# Designing a nanobody against dynein light chain

The target is dynein light chain from flowering plants (Mesangiospermae).

Target sequence: MLEGKAVIGETDMPQTMQQDAFRLAGTGLDAFDATDSTEIARFIKKIDQLHGLGWQCIVGTDFGSFVTHQCGCFIYFCIGSLTILLFKSSTTPDAGLGRFTTF

Starting nanobody, numbered sequentially like the target: QVQLVESGGGLVQAGGSLRLSCAASGSISDADSAGWYRQAPGKQRELVAAIFSGGSTIYADSVKGRFTLSRDNAKNTVYLQMNSLKPEDTAVYYCNVYRGRSYWGQGTQVTVSS

Predicted complex (target, then binder):
């Protein structure tokens, strides 16, 4: 299953939210041309329909990032040849969590 | 290993409705996702709707509120009810099941005339 193919770098998501992220990523990666990272990210951003608005998604092969996110709404993982950063941004100026992304 | 057969496409006037069916040759109850994609001439394939194994559904923004995806696991069938059809909905509609990999149907043409 997709869970066995994903390699988590870092997350604070509950398990059920992680499963939705993996399903979206796996479905998007397989349904679209894997070289079109923007379309895959746009597909994964459909998580807005499942877990509320405000999600941001970055898909690539090698990138650094530092983001501020809502508690419980961050995952950084690899699936196939792609690295995926998915988080829900904070709307409160000083309430977000900061996280580095490194693999 | 999974064969998918779409049916229910055709020609319909704007404002009309169609119901697409996709029958799978094997069980879809444990599939990670099942749903519909569409491709109009000269455009990239796009998501229409997908349902996940946990029952959650997602829709393209352009069809939300007009299209309804459902799944009957006992019949291994996925349905797409399309209401308030517009000429922009004209495309070939493909059934998709993702279980370790994607399986695709041959597609069914939907044409919406003004």
């Amino acid at each position: 299953m997709l869970e066995g193919k994903a390699v988590i770098g870092e997350t604070d998501m509950p398990q059920t939210m992680q499963q939705d992220a993996f399903r979206l990523a796996g479905t998007g990666l397989d349904a679209f041309d894997a070289t079109d990272s923007t379309e895959i990210a746009r597909f994964i951003k459909k998580i807005d329909q499942l877990h509320g608005l405000g999600w941001q998604c970055i898909v690539g092969t090698d990138f650094g990032s530092f983001v501020t996110h809502q508690c419980g709404c961050f995952i950084y993982f690899c699936i196939g040849s792609l690295t995926i950063l998915l988080f829900k941004s904070s709307t409160t100026p000083d309430a977000g969590l900061g996280r580095f992304t490194t693999f | 290993q999974v064969q998918l057969v779409e049916s229910g496409g055709g020609l319909v006037q704007a404002g009309g409705s169609l119901r697409l069916s996709c029958a799978a040759s094997g069980s879809i109850s444990d599939a990670d996702s099942a749903g519909w994609y569409r491709q109009a001439p000269g455009k990239q394939r796009e998501l229409v709707a997908a349902i996940f194994s946990g029952g959650s559904t997602i829709y393209a923004d352009s069809v939300k509120g007009r299209f309804t995806l459902s799944r009957d696991n006992a019949k291994n069938t996925v349905y797409l009810q399309m209401n308030s059809l517009k000429p922009e909905d004209t495309a070939v509609y493909y059934c998709n099941v993702y279980r370790g990999r994607s399986y695709w149907g041959q597609g069914t043409q939907v044409t919406v005339s003004s």

Every structure and binding outcome here is a computed prediction, untested by experiment.

## Histidine in place of Asp30, glutamate in place of Thr57, lysine in place of Tyr59

In the starting binder, our current lead, Asp30 (CDR1) grazes target Met1. In CDR2, Thr57 brushes target Gln49 and Leu50, and Tyr59's backbone hydrogen-bonds to that glutamine. Do these edits improve binding?

No, predicted binding is worse, so they are dropped. Lys59 keeps the backbone bond, but His30 makes no steady contact and binder Asp32 leaves target Leu2, possibly loosening this edge.

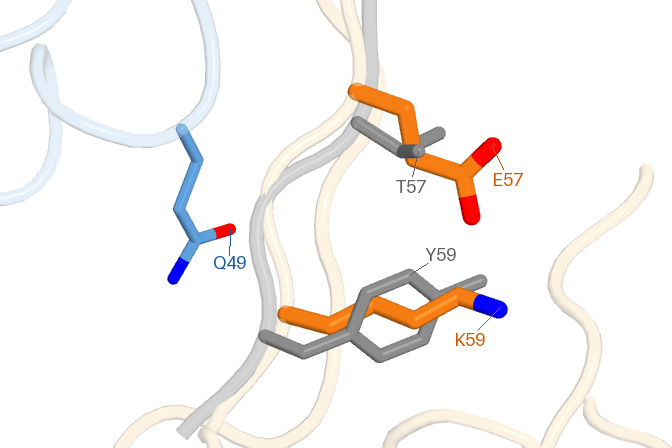
Lys59 and Glu57 near target Gln49, with old side chains gray, new ones orange and target residues blue. These views use one predicted model apiece and draw its polar contacts as dashes; the discussion ignores those that don't recur across predictions.

## Asparagine in place of Thr57, glutamate in place of Ile58, arginine in place of Ser102

Beside Thr57, binder Ile58 rests against target Phe43, Lys46, Gln49 and Leu50. Ser102 (CDR3) hydrogen-bonds to target Asp30. Does this variant hold on any differently?

Yes, its predicted hold is far weaker, with no reliable placement. Charge probably suits Ile58's largely greasy patch poorly.

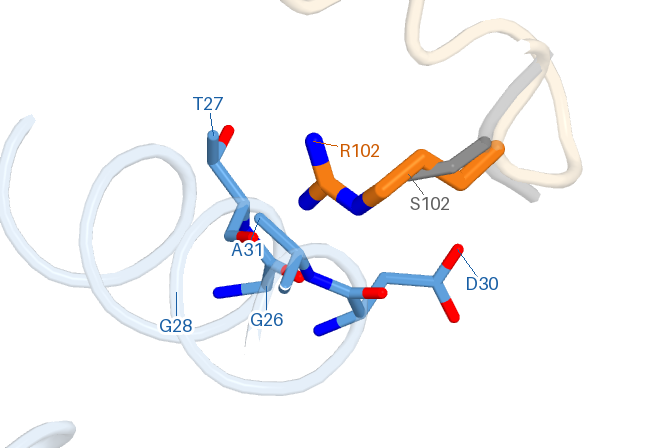
Arg102 near target Thr27 and Asp30, overlaid on the lead's pose.

## Aspartate in place of Ser53, glutamate in place of Ile58, tryptophan in place of Tyr59

Binder Ser53 (CDR2) hydrogen-bonds to target Arg23, while Ile58 and Tyr59 meet the helix carrying target Gln49. Will this variant bind worse?

Yes, far worse in prediction, with no dependable pose. Glu58 is again a suspect, since burying a carboxylate is costly.

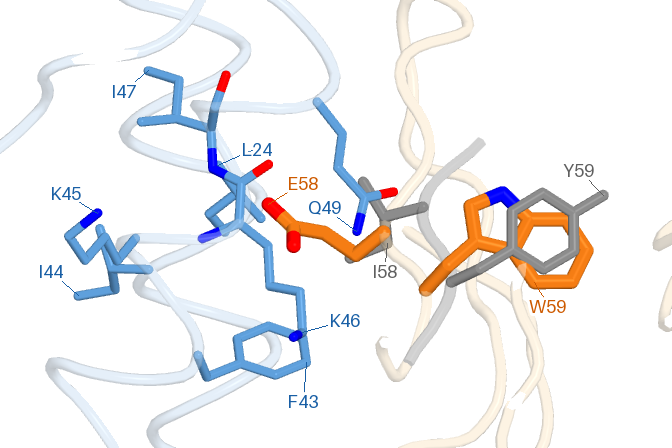
Glu58 and Trp59 near target Phe43, Lys46 and Gln49, overlaid on the lead's pose.

## Leucine in place of Phe52, serine in place of Ile58

Binder Phe52 (CDR2) lies against target Arg23 and Leu24, and Ile58 covers the neighboring helix. Do these edits reduce the hold?

Yes, the predicted hold drops sharply and placement becomes uncertain. Small, polar serine may leave Ile58's patch uncovered.

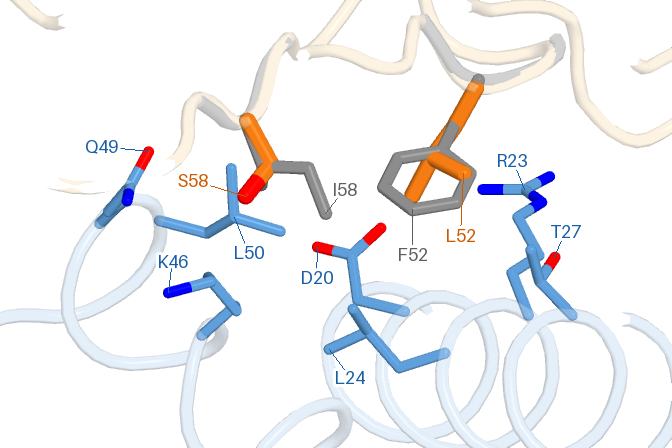
Leu52 and Ser58 near target Leu24 and Leu50, overlaid on the lead's pose.

## Arginine in place of Tyr59, leucine in place of Gly100, serine in place of Arg101

Binder Tyr59 and Gly100 (CDR3) make backbone bonds to target Gln49 and Lys5 respectively, while Arg101 grazes target Asp30. Does binding improve?

No, it is predicted to be far worse, with no trustworthy pose. CDR3 may need glycine's flexibility.

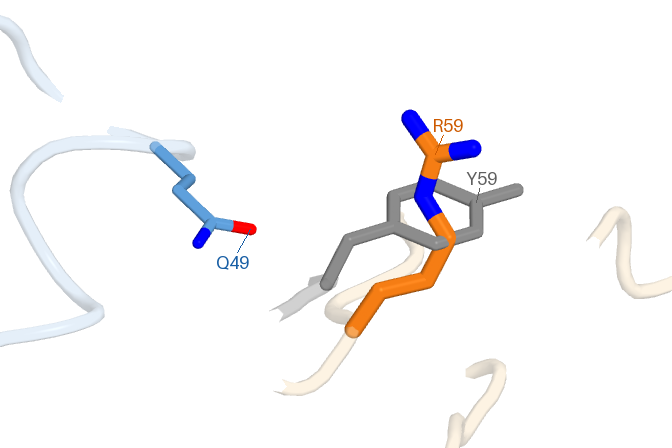
Arg59 near target Gln49.

## Isoleucine in place of Asp30, proline in place of Gly100

Binder Asp30 only skims target Met1, whereas Gly100 bonds to target Lys5. Does the hold change?

Yes, the modelled hold is far weaker and the pose unresolved. Proline restricts the backbone and lacks an amide hydrogen, so it may distort CDR3.

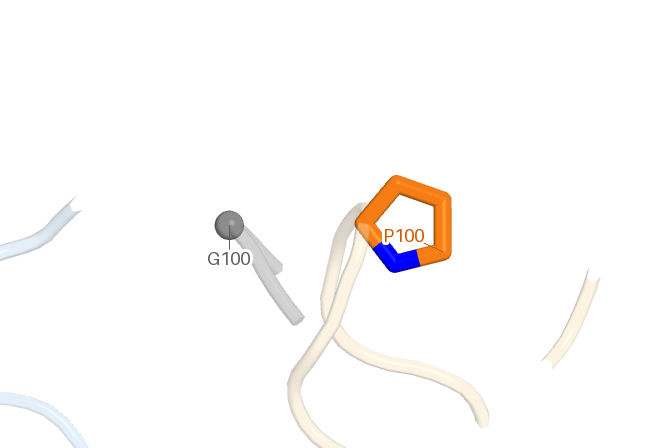
Pro100 overlaid on the lead's pose, with no target residue near enough to draw.

## Leucine in place of Phe52, valine in place of Ile58, arginine in place of Tyr98

Binder Phe52 and Ile58 cover target Leu24 and Leu50 respectively. Tyr98 (CDR3) leans on target Leu2, Gly26 and Asp30. Is this variant going to bind worse?

Yes, predicted binding falls steeply, leaving no credible pose. Three packing residues change together, so the cause is unclear.

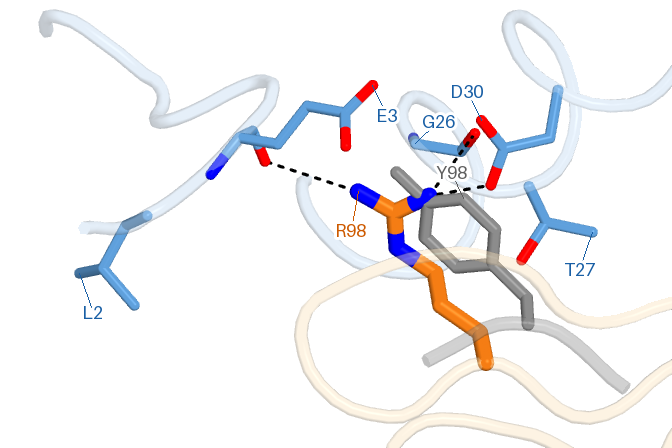
Arg98 near target Leu2, Gly26 and Asp30.

## Glycine in place of Ser53, lysine in place of Tyr98

Binder Ser53 bonds to target Arg23, and Tyr98's uncharged ring sits against target Asp30. Do these edits weaken the hold?

No, the predicted hold becomes firmer, and this variant becomes the current lead. Lys98 forms a salt bridge with target Asp30, plausibly outweighing Gly53's lost bond, though neither edit is tested alone.

Binder Ser56, Ile58 and Tyr59 gain contacts with target Asp20, Leu24 and Lys46 respectively, while binder Ser33 loses its bond to target Thr27.

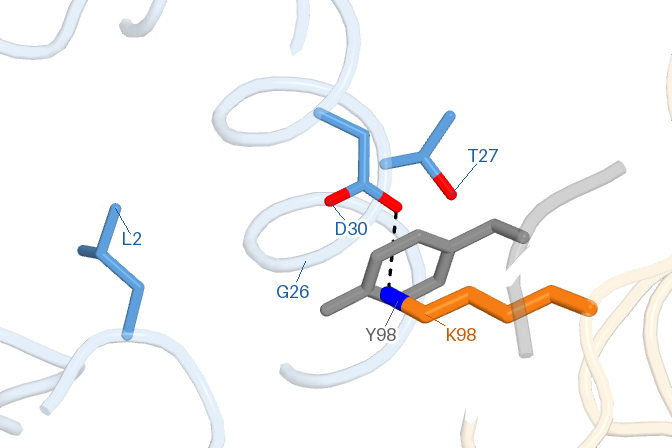
Lysine in place of Tyr98, near target Gly26, Thr27 and Asp30.

## Leucine in place of Ser29, asparagine in place of Gly54

Binder Ser29 (CDR1) has no steady target contact, and Gly54 (CDR2) grazes target Arg23. Does binding go up?

No, predicted binding is worse. Leu29 stays clear, while Asn54 hydrogen-bonds to target Asp20 and presses against Arg23. These added contacts do not explain the decline.

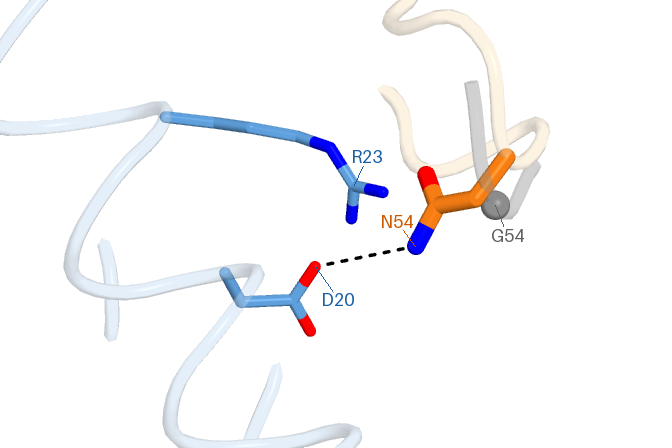
Asn54 near target Asp20 and Arg23.

## Asparagine in place of Asp30, leucine in place of Ala34, isoleucine in place of Phe52

Binder Asp30 and Ala34 (CDR1) make no steady contact, while Phe52 lies on target Arg23 and Leu24. Does this variant hold on differently?

Yes, its predicted hold is far better, making it the current lead. Ile52 keeps both contacts and adds target Leu50. Binder Ser33 regains target Thr27 and framework Tyr37 reaches target Phe32, although the contacts recently gained by Ser56, Ile58 and Tyr59 disappear.

Branched isoleucine may fit between the target's leucines better than a flat ring. Asn30 and Leu34 make no steady contact but could help shape the binder, so credit cannot be assigned.

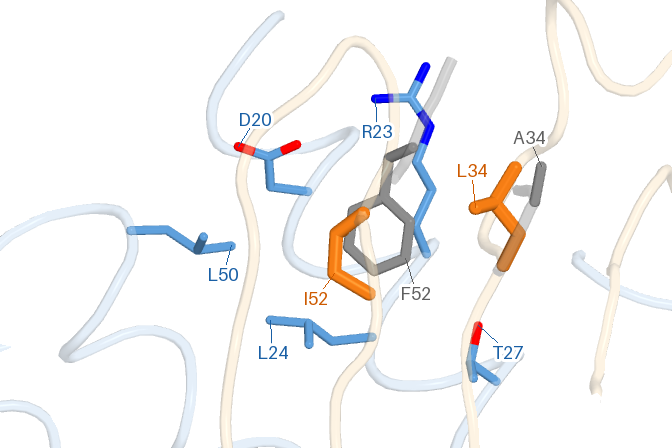
Ile52 and Leu34, with target Arg23, Leu24 and Leu50.

## Arginine in place of Ser33, valine in place of Tyr59, isoleucine in place of Ser102

Binder Ser33, Tyr59 and Ser102 hydrogen-bond to target Thr27, Gln49 and Asp30 respectively. Will this variant bind worse?

Yes, far worse in prediction, with no reliable pose. Arginine may crowd target Thr27, and isoleucine has no hydroxyl to offer target Asp30.

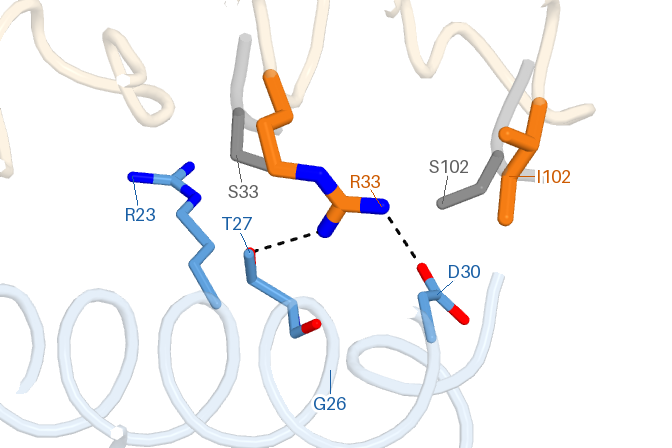
Arg33 and Ile102 near target Thr27 and Asp30.

## Tyrosine in place of Ile52, serine in place of Ile58

Both binder isoleucines touch target Leu50, bracketing it. Do these edits reduce the hold?

Yes, the predicted hold falls greatly and placement is uncertain. A bulkier ring beside a small polar residue probably spoils the hydrophobic fit.

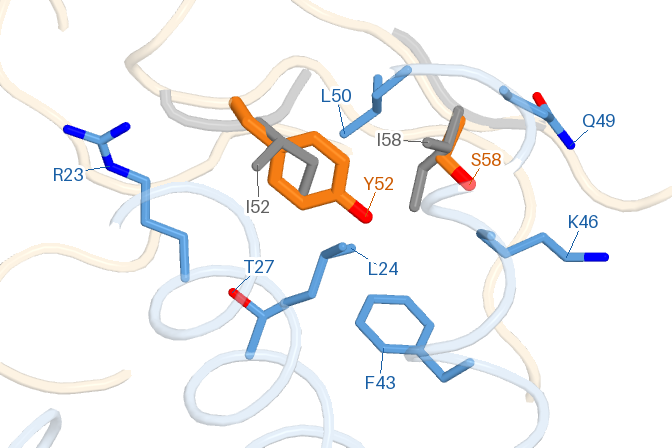
Tyr52 and Ser58 near target Leu24, Phe43 and Leu50, overlaid on the lead's pose.

## Arginine in place of Ser33, arginine in place of Lys98, aspartate in place of Gly100

Binder Ser33 bonds to target Thr27, while Lys98 pairs with target Asp30 and Gly100 grazes it. Does binding improve?

No, predicted binding is far worse, without a dependable pose. Both arginines add bulk, and Asp100 may repel the target's aspartate.

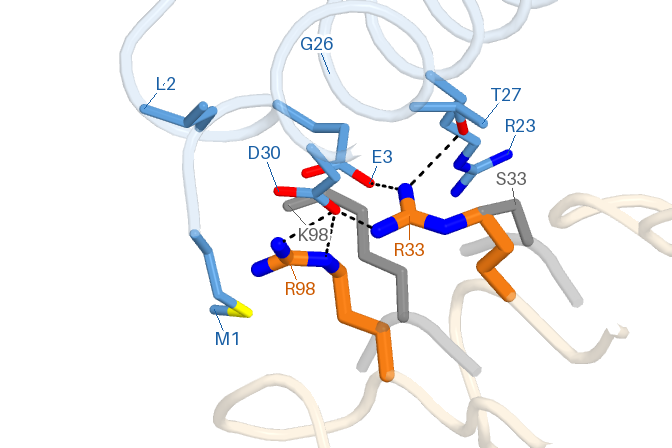
Arg33 and Arg98 near target Thr27 and Asp30.

## Proline in place of Asp32, aspartate in place of Gly53, arginine in place of Lys98

Binder Asp32 and Gly53 brush target Arg23, and Lys98 supplies the bridge to target Asp30. Does the hold change?

Yes, the modelled hold is much weaker and the pose unresolved. Every Arg98 variant so far fares badly, hinting that shape matters alongside charge, though other edits always accompany it.

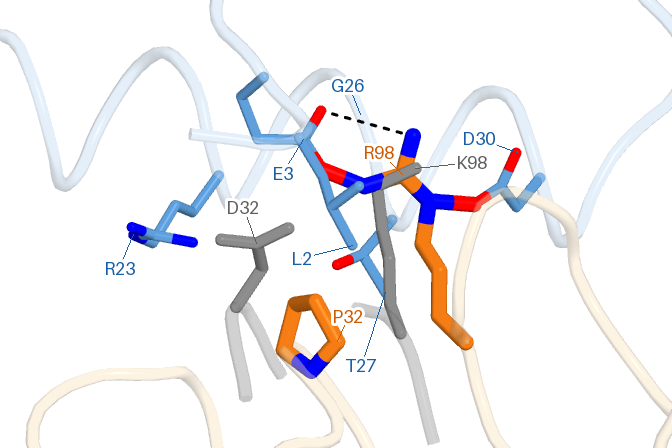
Pro32 and Arg98 near target Arg23 and Asp30.

## Asparagine in place of Asp32, aspartate in place of Tyr59

Binder Asp32 skims target Arg23, and Tyr59 bonds to target Gln49 through its backbone. Is binding going to worsen?

Yes, sharply in prediction, with no credible pose. The contacts explain little, though Tyr59's ring might support CDR2.

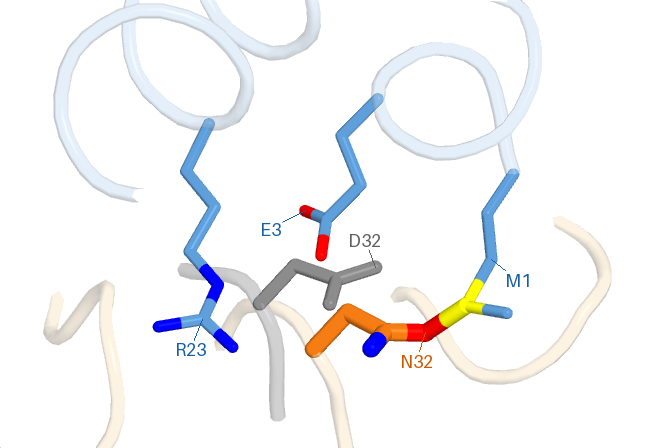
Asn32 near target Met1, Glu3 and Arg23.

## Tyrosine in place of Ser33, glycine in place of Ile58, arginine in place of Tyr59

Binder Ser33 fits against target Thr27, while Ile58 and Tyr59 meet target Gln49. Do these edits loosen the hold?

Yes, the predicted hold is greatly reduced and placement is uncertain. Glycine removes Ile58's side-chain packing, and tyrosine may overfill Ser33's space.

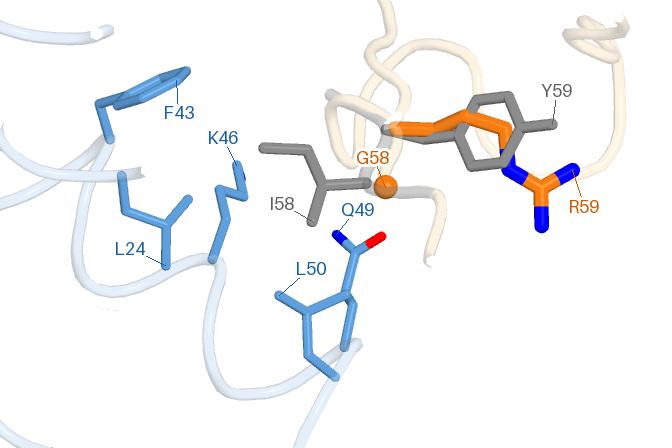
Gly58 and Arg59 near target Phe43, Gln49 and Leu50, overlaid on the lead's pose.

## Arginine in place of Gly53, valine in place of Ile58, phenylalanine in place of Tyr59

Binder Gly53 grazes target Arg23, while Ile58 and Tyr59 lie along the helix carrying target Gln49. Does this variant bind better?

No, far worse in prediction, with no trustworthy pose. Arg53 may repel the target's arginine, and valine may underfill Ile58's patch.

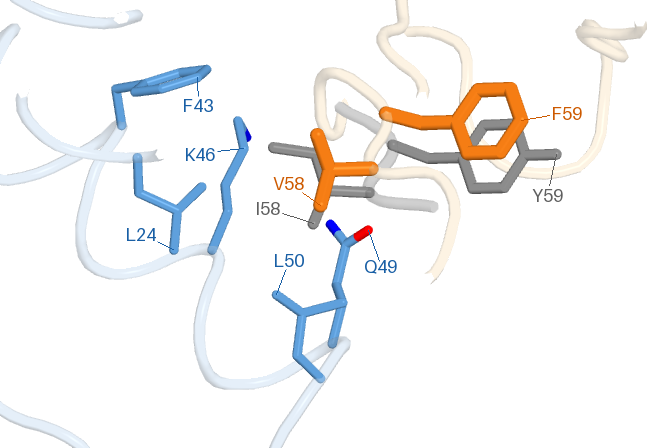
Val58 and Phe59 near target Phe43, Gln49 and Leu50.

## Valine in place of Thr57, arginine in place of Ile58

Binder Thr57 only brushes target Gln49 and Leu50, whereas Ile58 packs against both, plus target Phe43 and Lys46. Does the hold change?

Yes, it is predicted to weaken drastically, with no reliable pose. Arginine probably brings unwelcome bulk and charge beside target Lys46.

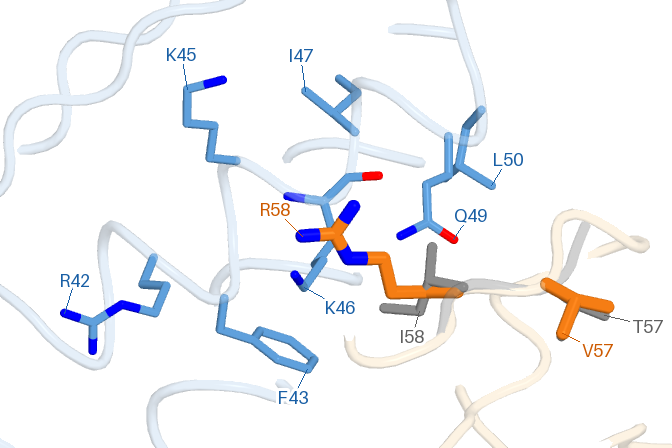
Val57 and Arg58 near target Phe43, Lys46 and Leu50, overlaid on the lead's pose.

## Glutamine in place of Ser33, leucine in place of Tyr59

Binder Ser33 bonds to target Thr27, and Tyr59 to target Gln49. Will this variant bind worse?

Yes, predicted binding is far worse and the pose unresolved. Glutamine can hydrogen-bond but may be too long here, and losing Tyr59 may also contribute.

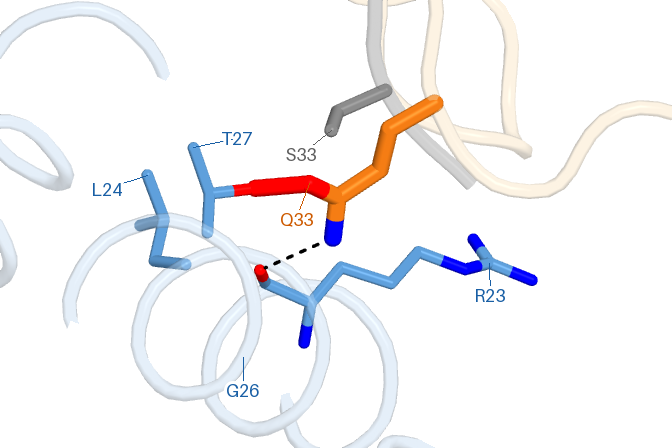
Gln33 near target Arg23 and Thr27.

## What this target wants from a binder

The best design carries Asn30, Leu34, Ile52, Gly53 and Lys98. It is predicted to bind far better than the start, with a confidently modelled interface.

Final sequence: QVQLVESGGGLVQAGGSLRLSCAASGSISNADSLGWYRQAPGKQRELVAAIIGGGSTIYADSVKGRFTLSRDNAKNTVYLQMNSLKPEDTAVYYCNVKRGRSYWGQGTQVTVSS

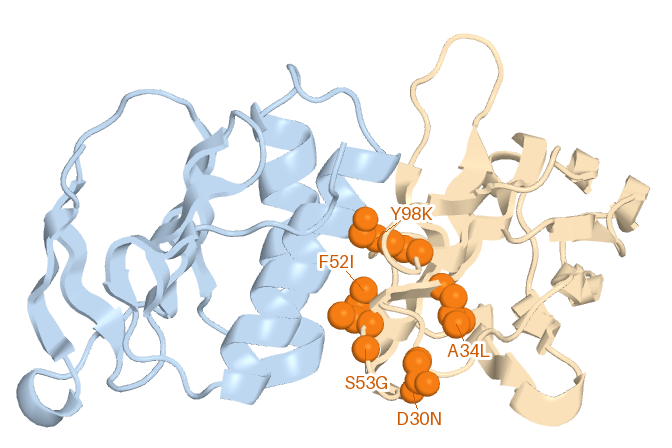
The final complex, target pale blue and binder pale orange, with changed side chains as orange spheres.

The predictions favor branched hydrophobic side chains, specifically isoleucine, at binder positions 52 and 58, covering target Leu24, Phe43 and Leu50. They favor lysine at 98 and serine at 102 to engage target Asp30, and a small hydrogen-bonding serine at 33 against target Thr27.

The binder's framework contributes too: Tyr37, Arg45 and Trp104 meet target Ala31, Leu47 rests on target Phe43 and Lys46, and Asp61 forms a salt bridge with that lysine.

The predictions disfavor replacing binder Ile58, Tyr59 or Gly100, enlarging Ser33, or putting arginine at 98. Because edits always come in groups, each of these preferences remains an inference.